Mutating a minibinder against an MGS-like domain-containing protein

The target is an MGS-like domain-containing protein: MKRAILSVWDKAGLVEFARELAGLGFELVSTGGTARALAQAGLPVTNVSDVTGFPEILDGRVKTLHPAIHGGILARREPAHLDELARHGIAPVDLVVCNLYPFEATIAKPGVTLDEVIEQIDIGGVTLLRAAGKNYAGVAVVVDHADYATVLGELRRDGAVSLATRQRLAVKAFQHTAHYDAAISGYLATALK

The starting minibinder is: GSSDELLDEYERFMRGEIARLQALLDALRRNGAPPKLIRAVARGLREHQAFFRYWQEQRAAAQ

Predicted structure:
């Protein structure tokens, strides 16, 4: 069983992508609004709280930090790490699908307030993406729904996302988190009421 | 356990994330960011620190 973690702000193409992943034998692990959207589409979704055993208090803000999630992401595909995962009953994570709130585009919309934008800040999502990008040798990290077709094509042909594609995806993930942090520190600090 | 390399790597990663969040918070304070934004980032940092402290205590107790 391959495992995918899905936590996205932009749900464009998500349900279709997740359905294909489920058909390829992926366990879909998710939380919050992403999990609700997948469940509403009839997909089998494992909640992050079921993986960690950690209660869904604090609206899920800390539950992806648990080693039952991050251990599966960070584990190198080497016997020592894989044996350690197995001893702890932790499944390796093969795919992380995560994108973050688009501050610039959203602020341009009429009626959006600073309070509404601040409530969308996802510190845990940045940590999740950085963990996945760090371990591109074992994990495919997808921040851009335009990459879903490439990922599916490789999974169907080869049963895995190639190293070259994982490397390109990791670069995009680090660019995504760098832009997000820059937007927080620069744009939000100076631009809003 | 006989090999804790993954858990050691997890702890190094979390320490790096905490340091990064501290630097972000410091930059927001230097730039005079709105208090609500400073508080939101500070809350995220505190949540990481509290969970990491909790985890370290659990790991030590299991030894």
């Amino acid at each position: 069983m391959k495992r995918a973690i899905l936590s996205v702000w932009d749900k464009a193409g998500l349900v279709e992508f997740a359905r294909e992943l489920a058909g390829l034998g992926f366990e879909l692990v998710s939380t919050g609004g992403t999990a609700r959207a997948l469940a509403q589409a009839g997909l089998p979704v494992t909640n992050v709280s079921d993986v960690t055993g950690f209660p869904e208090i604090l609206d899920g803000r800390v539950k992806t930090l648990h080693p039952a999630i991050h251990g599966g992401i960070l584990a190198r595909r080497e016997p020592a790490h894989l044996d350690e995962l197995a001893r702890h009953g932790i499944a390796p994570v093969d795919l992380v699908v995560c994108n973050l709130y688009p501050f610039e585009a959203t602020i341009a919309k009429p009626g959006v307030t600073l309070d509404e934008v601040i409530e969308q800040i996802d510190i845990g999502g940045v940590t999740l993406l950085r963990a996945a990008g760090k371990n591109y040798a074992g994990v495919a990290v997808v921040v851009d729904h335009a990459d879903y077709a490439t990922v599916l094509g490789e999974l169907r042909r080869d049963g895995a996302v190639s190293l070259a594609t994982r490397q390109r995806l990791a670069v995009k993930a680090f660019q995504h988190t760098a832009h997000y942090d820059a937007a927080i520190s620069g744009y939000l600090a100076t631009a809003l009421k | 356990g006989s090999s804790d390399e993954l858990l050691d790597e997890y702890e190094r990663f979390m320490r790096g994330e905490i340091a990064r969040l501290q630097a972000l918070l410091d930059a927001l304070r230097r730039n005079g960011a709105p208090p609500k934004l400073i508080r939101a980032v500070a809350r995220g940092l505190r949540e990481h620190q509290a969970f990491f402290r909790y985890w370290q205590e659990q790991r030590a107790a299991a030894q």

Every structure here is computed, and every statement about binding is inferred from those models rather than measured.

When E47H and H48Q are applied to the binder's second helix, binding should weaken sharply. E47 lies against target R61 and V62, while H48 rests on target L65 and I123 and hydrogen-bonds to T127. The mutant cannot be placed reliably on the target. Glutamine can hydrogen-bond but may pack less well than the ring, although either mutation could be responsible.

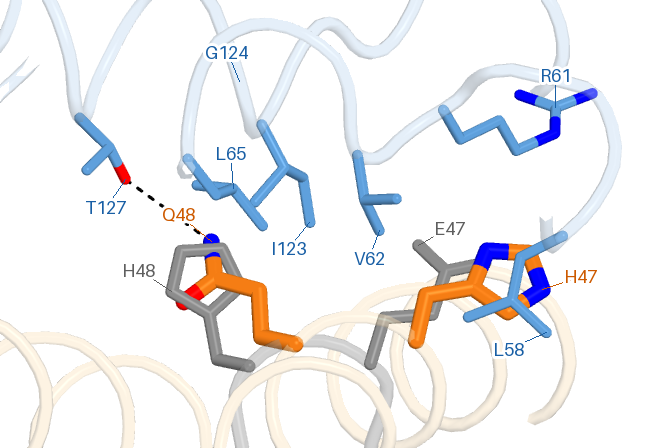
E47H and H48Q, with old side chains in gray, new ones in orange, and target residues including R61, V62, L65 and T127 in blue. Throughout, dashed lines are the polar contacts of just the one model drawn; the text follows the consensus of the predictions, so the two can differ.

Once F13L and K36Y are introduced into the starting design, it becomes a much weaker binder in the prediction. F13, on the first helix, sits among target H70, L74, T127, R130, A131 and K134, and K36, on the second, pairs with target D115. In the mutant the binder shifts: L13 finds no stable partner, and Y36 meets target V143, D144 and H176. Losing both an aromatic anchor and a salt bridge plausibly unseats it.

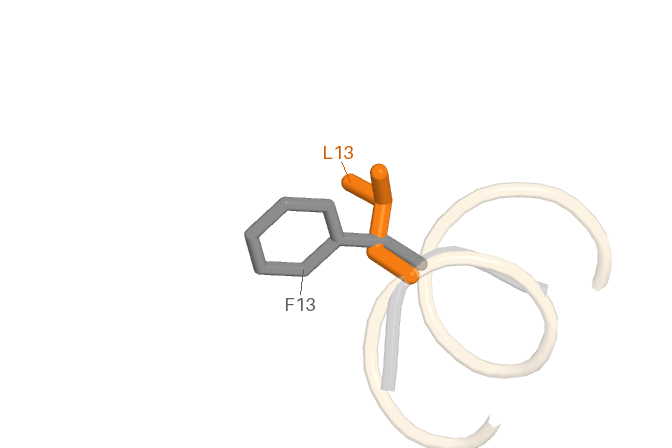
F13L, with the old binder laid onto the new pose and no target residue near enough to draw.

The predicted outcome of L6E and L24V, both on the first helix, is a large loss of engagement. L6 nestles among target G71, L74, A75, H81, E84 and L85, whereas L24 only grazes target I184 and S185. No convincing complex emerges. A carboxylate should suit that largely nonpolar pocket poorly, especially beside target E84, but the valine may contribute too.

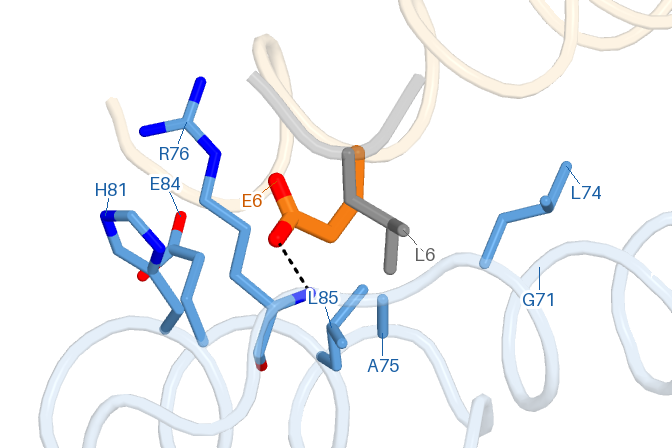
L6E among target G71, L74, A75, H81, E84 and L85.

With E5Y and Y10E in the first helix, contact with the target should weaken greatly. E5 forms a salt bridge with target R76. Y10 lies against target P67, H70 and L74 and hydrogen-bonds to the backbone of L65. The mutant's placement is uncertain, but glutamate seems a poor substitute for a ring covering nonpolar surface.

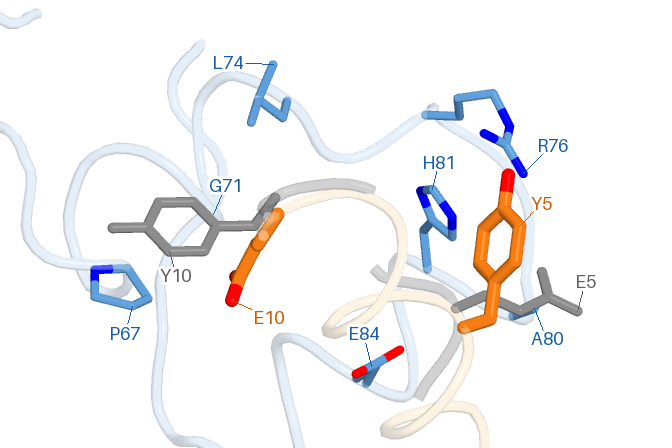
E5Y and Y10E, laid onto the earlier pose, near target P67, L74, R76 and E84.

R20L and L24F, further along that helix, are expected to make a far weaker binder. R20 pairs with target D181, despite lying close to the positive target R130. Leucine gives up that salt bridge, and phenylalanine at 24 may crowd target I184 and S185. Without a dependable model of the complex, neither explanation can be singled out.

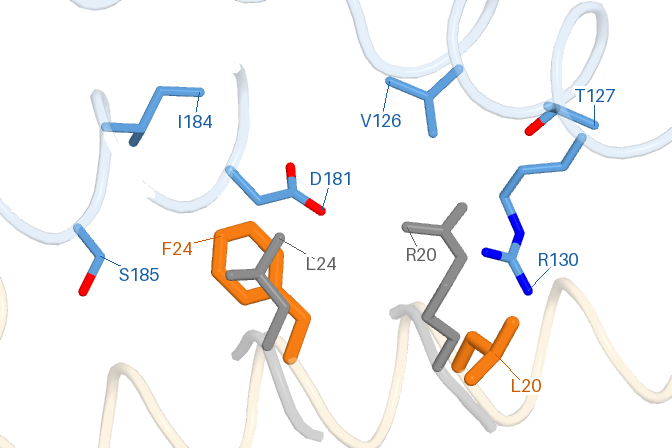
R20L and L24F beside target R130, D181, I184 and S185.

For R20A with E47L, the computed result is a heavy loss. Alanine cannot pair with target D181, leucine removes an acid beside target R61, and again no trustworthy pose forms. Both mutants lacking R20 fare badly, which suggests that the arginine is useful, though each carries a second mutation. The starting design remains the running best.

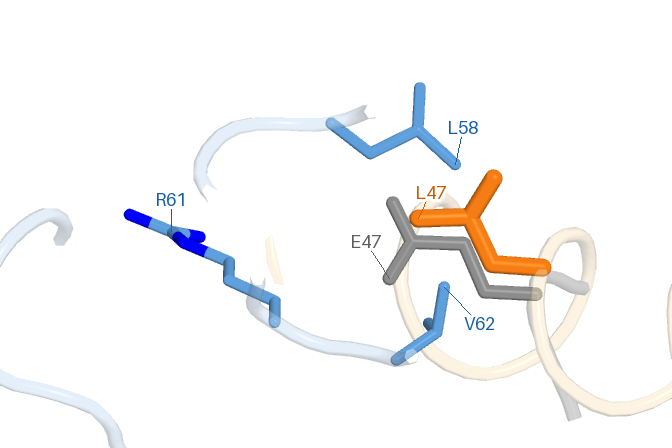
E47L near target L58, R61 and V62.

When A40K is applied to the second helix, binding should strengthen. Alanine scarcely reaches target I118, whereas lysine lies along target I118 and I121 and hydrogen-bonds to the backbone of E119. Its long hydrocarbon stem and terminal amine seem well matched to a nonpolar patch with an available carbonyl. Elsewhere, binder E5 gains contact with target H81, and binder L37 with target A189. This mutant becomes the running best.

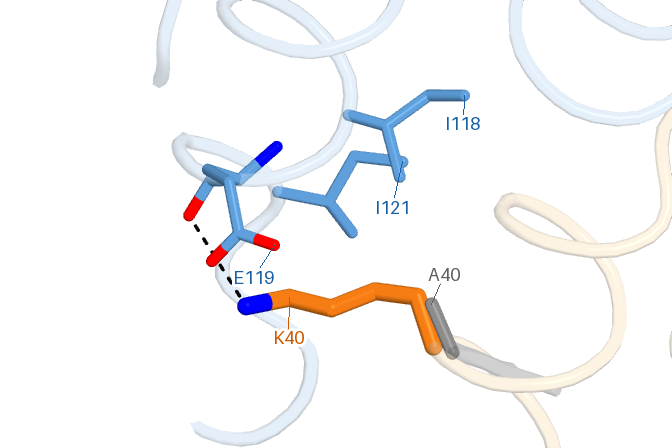
A40K beside target I118, E119 and I121.

Once F13L and A33H are added, the modelled binder becomes far weaker. A33, in the loop between the helices, touches target A189, where histidine may be too bulky. Leucine at 13 probably fills the phenylalanine's site incompletely. The mutant has no reliable pose, and although F13L has now accompanied two large losses, it acts alone in neither.

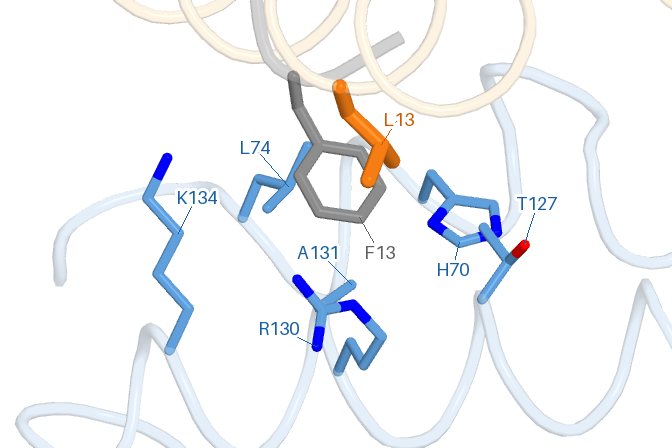
F13L among target H70, L74, T127, R130, A131 and K134.

The predicted effect of L6N and G44L is a severe loss of engagement. Asparagine brings a polar amide to the pocket by target L74 and L85, while leucine adds bulk where the second helix just brushes target I123. The binder cannot be positioned with confidence. As with L6E, the result fits a need for a hydrophobic residue at 6, though crowding at 44 could also explain it.

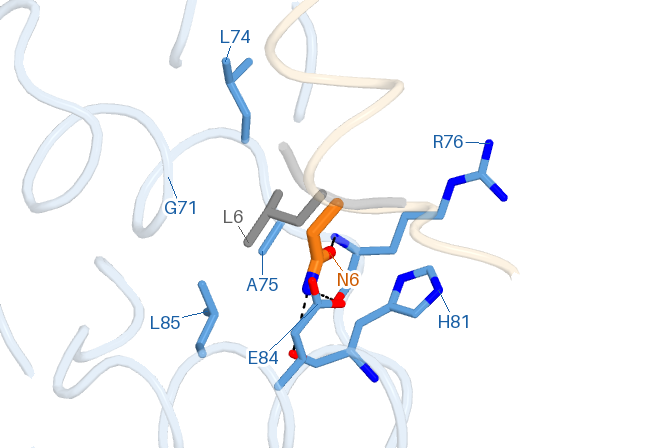
L6N among target G71, L74, A75, H81, E84 and L85.

With N31K and F51M, the hold on the target should tighten. At the end of the first helix, residue 31 trades a backbone hydrogen bond with target K193 for a bond to the backbone of target S185. On the second, M51 keeps the phenylalanine's contacts with target L65 and H66 and exchanges P67 for V62, perhaps because a flexible chain follows this surface better. Some packing against target H81 and A189 is lost elsewhere. Both mutations join A40K in the running best.

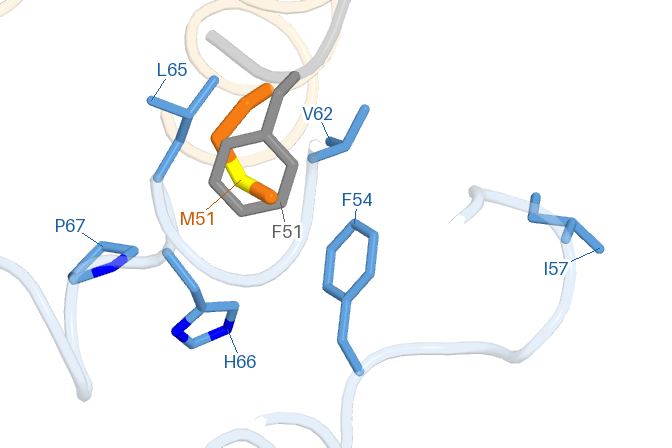
F51M near target F54, V62, L65, H66 and P67.

Once L7R is introduced, the binder is predicted to be neither tighter nor weaker. Early in the first helix, arginine keeps the backbone hydrogen bond to target E84 and adds a salt bridge to it, plus a hydrogen bond to target H88. The new contacts bring no evident benefit, possibly because they only repay the cost of shedding water and ordering the side chain. L7 stays.

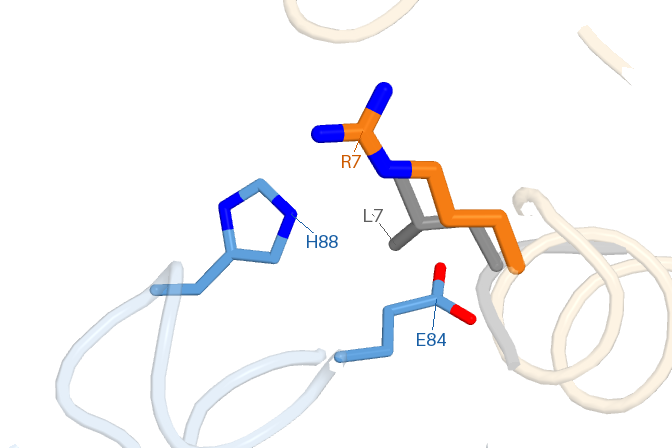
L7R beside target E84 and H88.

The computed outcome of K31A is essentially no change. Alanine loses the hydrogen bond to target S185 and only skims target A189, so that bond appears dispensable. This points toward F51M as the source of the earlier gain, although removing N31 might itself have helped. The running best keeps K31.

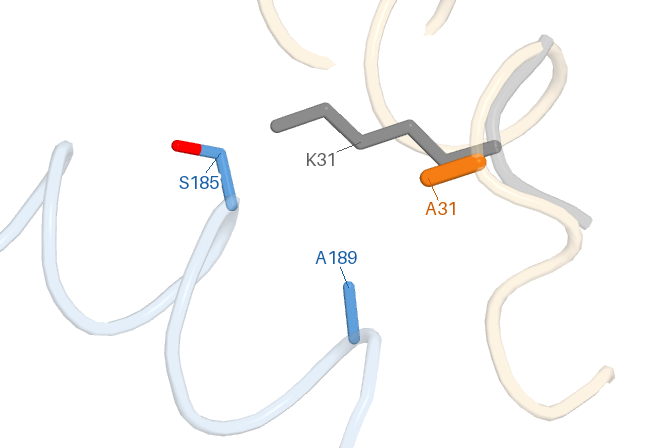
K31A near target S185 and A189.

When K40R and H48W are applied, binding should weaken greatly. R40 still touches target I118 and hydrogen-bonds to the target backbone, now at I118 and I121, but sits near the like charge of target R61. W48 contacts target L65, I123 and T127 without the histidine's hydrogen bond to T127, and binder F13 loses target H70. The larger ring may disturb the neighbouring packing, though the arginine could share the blame. Neither is kept.

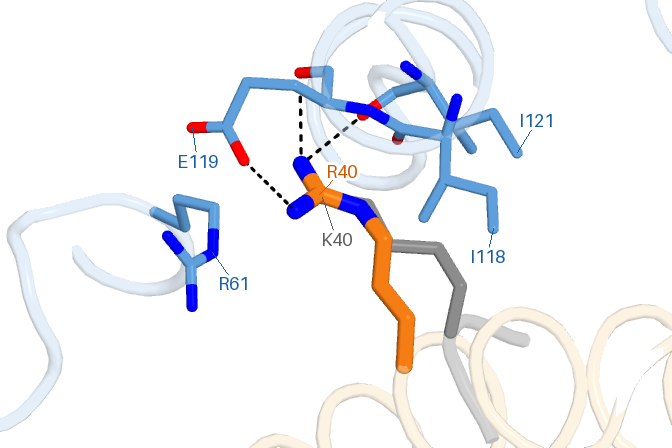
K40R near target R61, I118, E119 and I121.

With D4E and E5P at the start of the first helix, the design becomes a tighter binder in the model. Residue 4 remains an acid close to target E84. P5 rests against target H81, giving up the salt bridge to target R76 and a backbone hydrogen bond to E84. Proline often suits a helix's first turn and may steady it beside binder L6, but the contacts alone do not explain the gain or divide the credit. Both are carried forward.

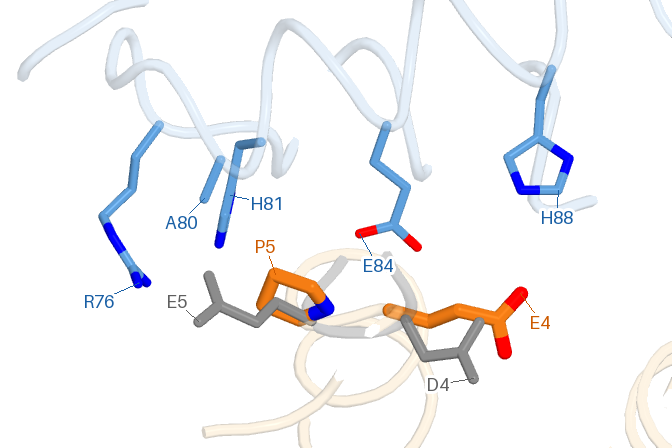
D4E and E5P near target R76, H81 and E84.

The predicted outcome of L24A is a large loss. In the running best, L24 sits against target I184 and S185, whereas alanine makes no lasting contact, and binder M51 also loses target V62. This single mutation shows that the leucine matters in the model, probably by filling space at the interface and perhaps by bracing the binder's helices. L24 is retained.

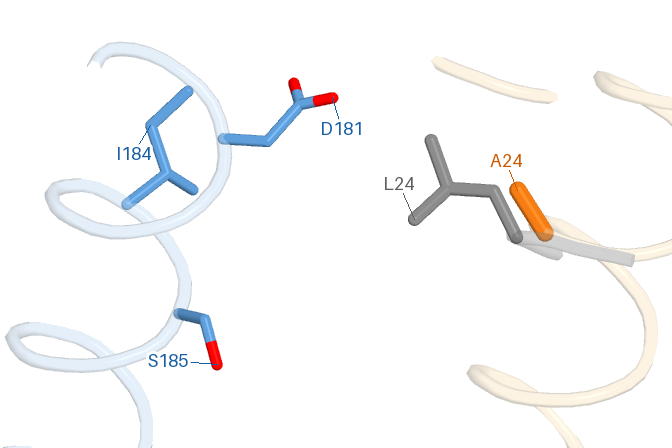
L24A near target D181, I184 and S185.

The best design overall carries D4E, E5P, N31K, A40K and F51M, and is predicted to bind far better than the start, with a confidently modelled interface: GSSEPLLDEYERFMRGEIARLQALLDALRRKGAPPKLIRKVARGLREHQAMFRYWQEQRAAAQ

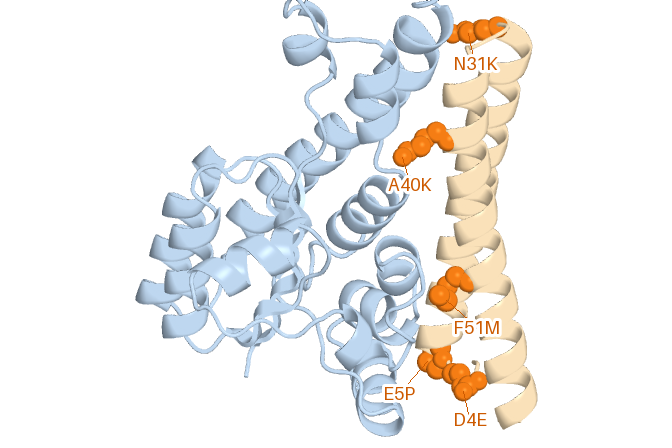
The final complex, with the target in pale blue, the binder in pale orange and the side chains that differ from the start as orange spheres.

Against this target, the predictions favor a binder with hydrophobic anchors along its first helix: leucine at 6 in the pocket by target L74 and L85, aromatic rings at 10 and 13 against target H70 and L74, and leucine at 24 against target I184. On the second helix they favor lysine at 40, reaching across target I118 and I121 to the backbone, histidine at 48, hydrogen-bonding to target T127, and probably methionine at 51 over target V62 and L65. The evidence is cleanest at 24 and 40, since the others change only in pairs.

The favored design also starts its first helix with E4 and P5 and keeps salt bridges from binder E9, E17, R20 and K36 to target R76, R130, D181 and D115, respectively. Extra polar contacts at binder positions 7 and 31 appear to add little. The predictions argue against shrinking L24 and, more tentatively, against polar residues at 6, losing the rings at 10 and 13, removing R20, or adding bulk at 24, 33, 44 and 48.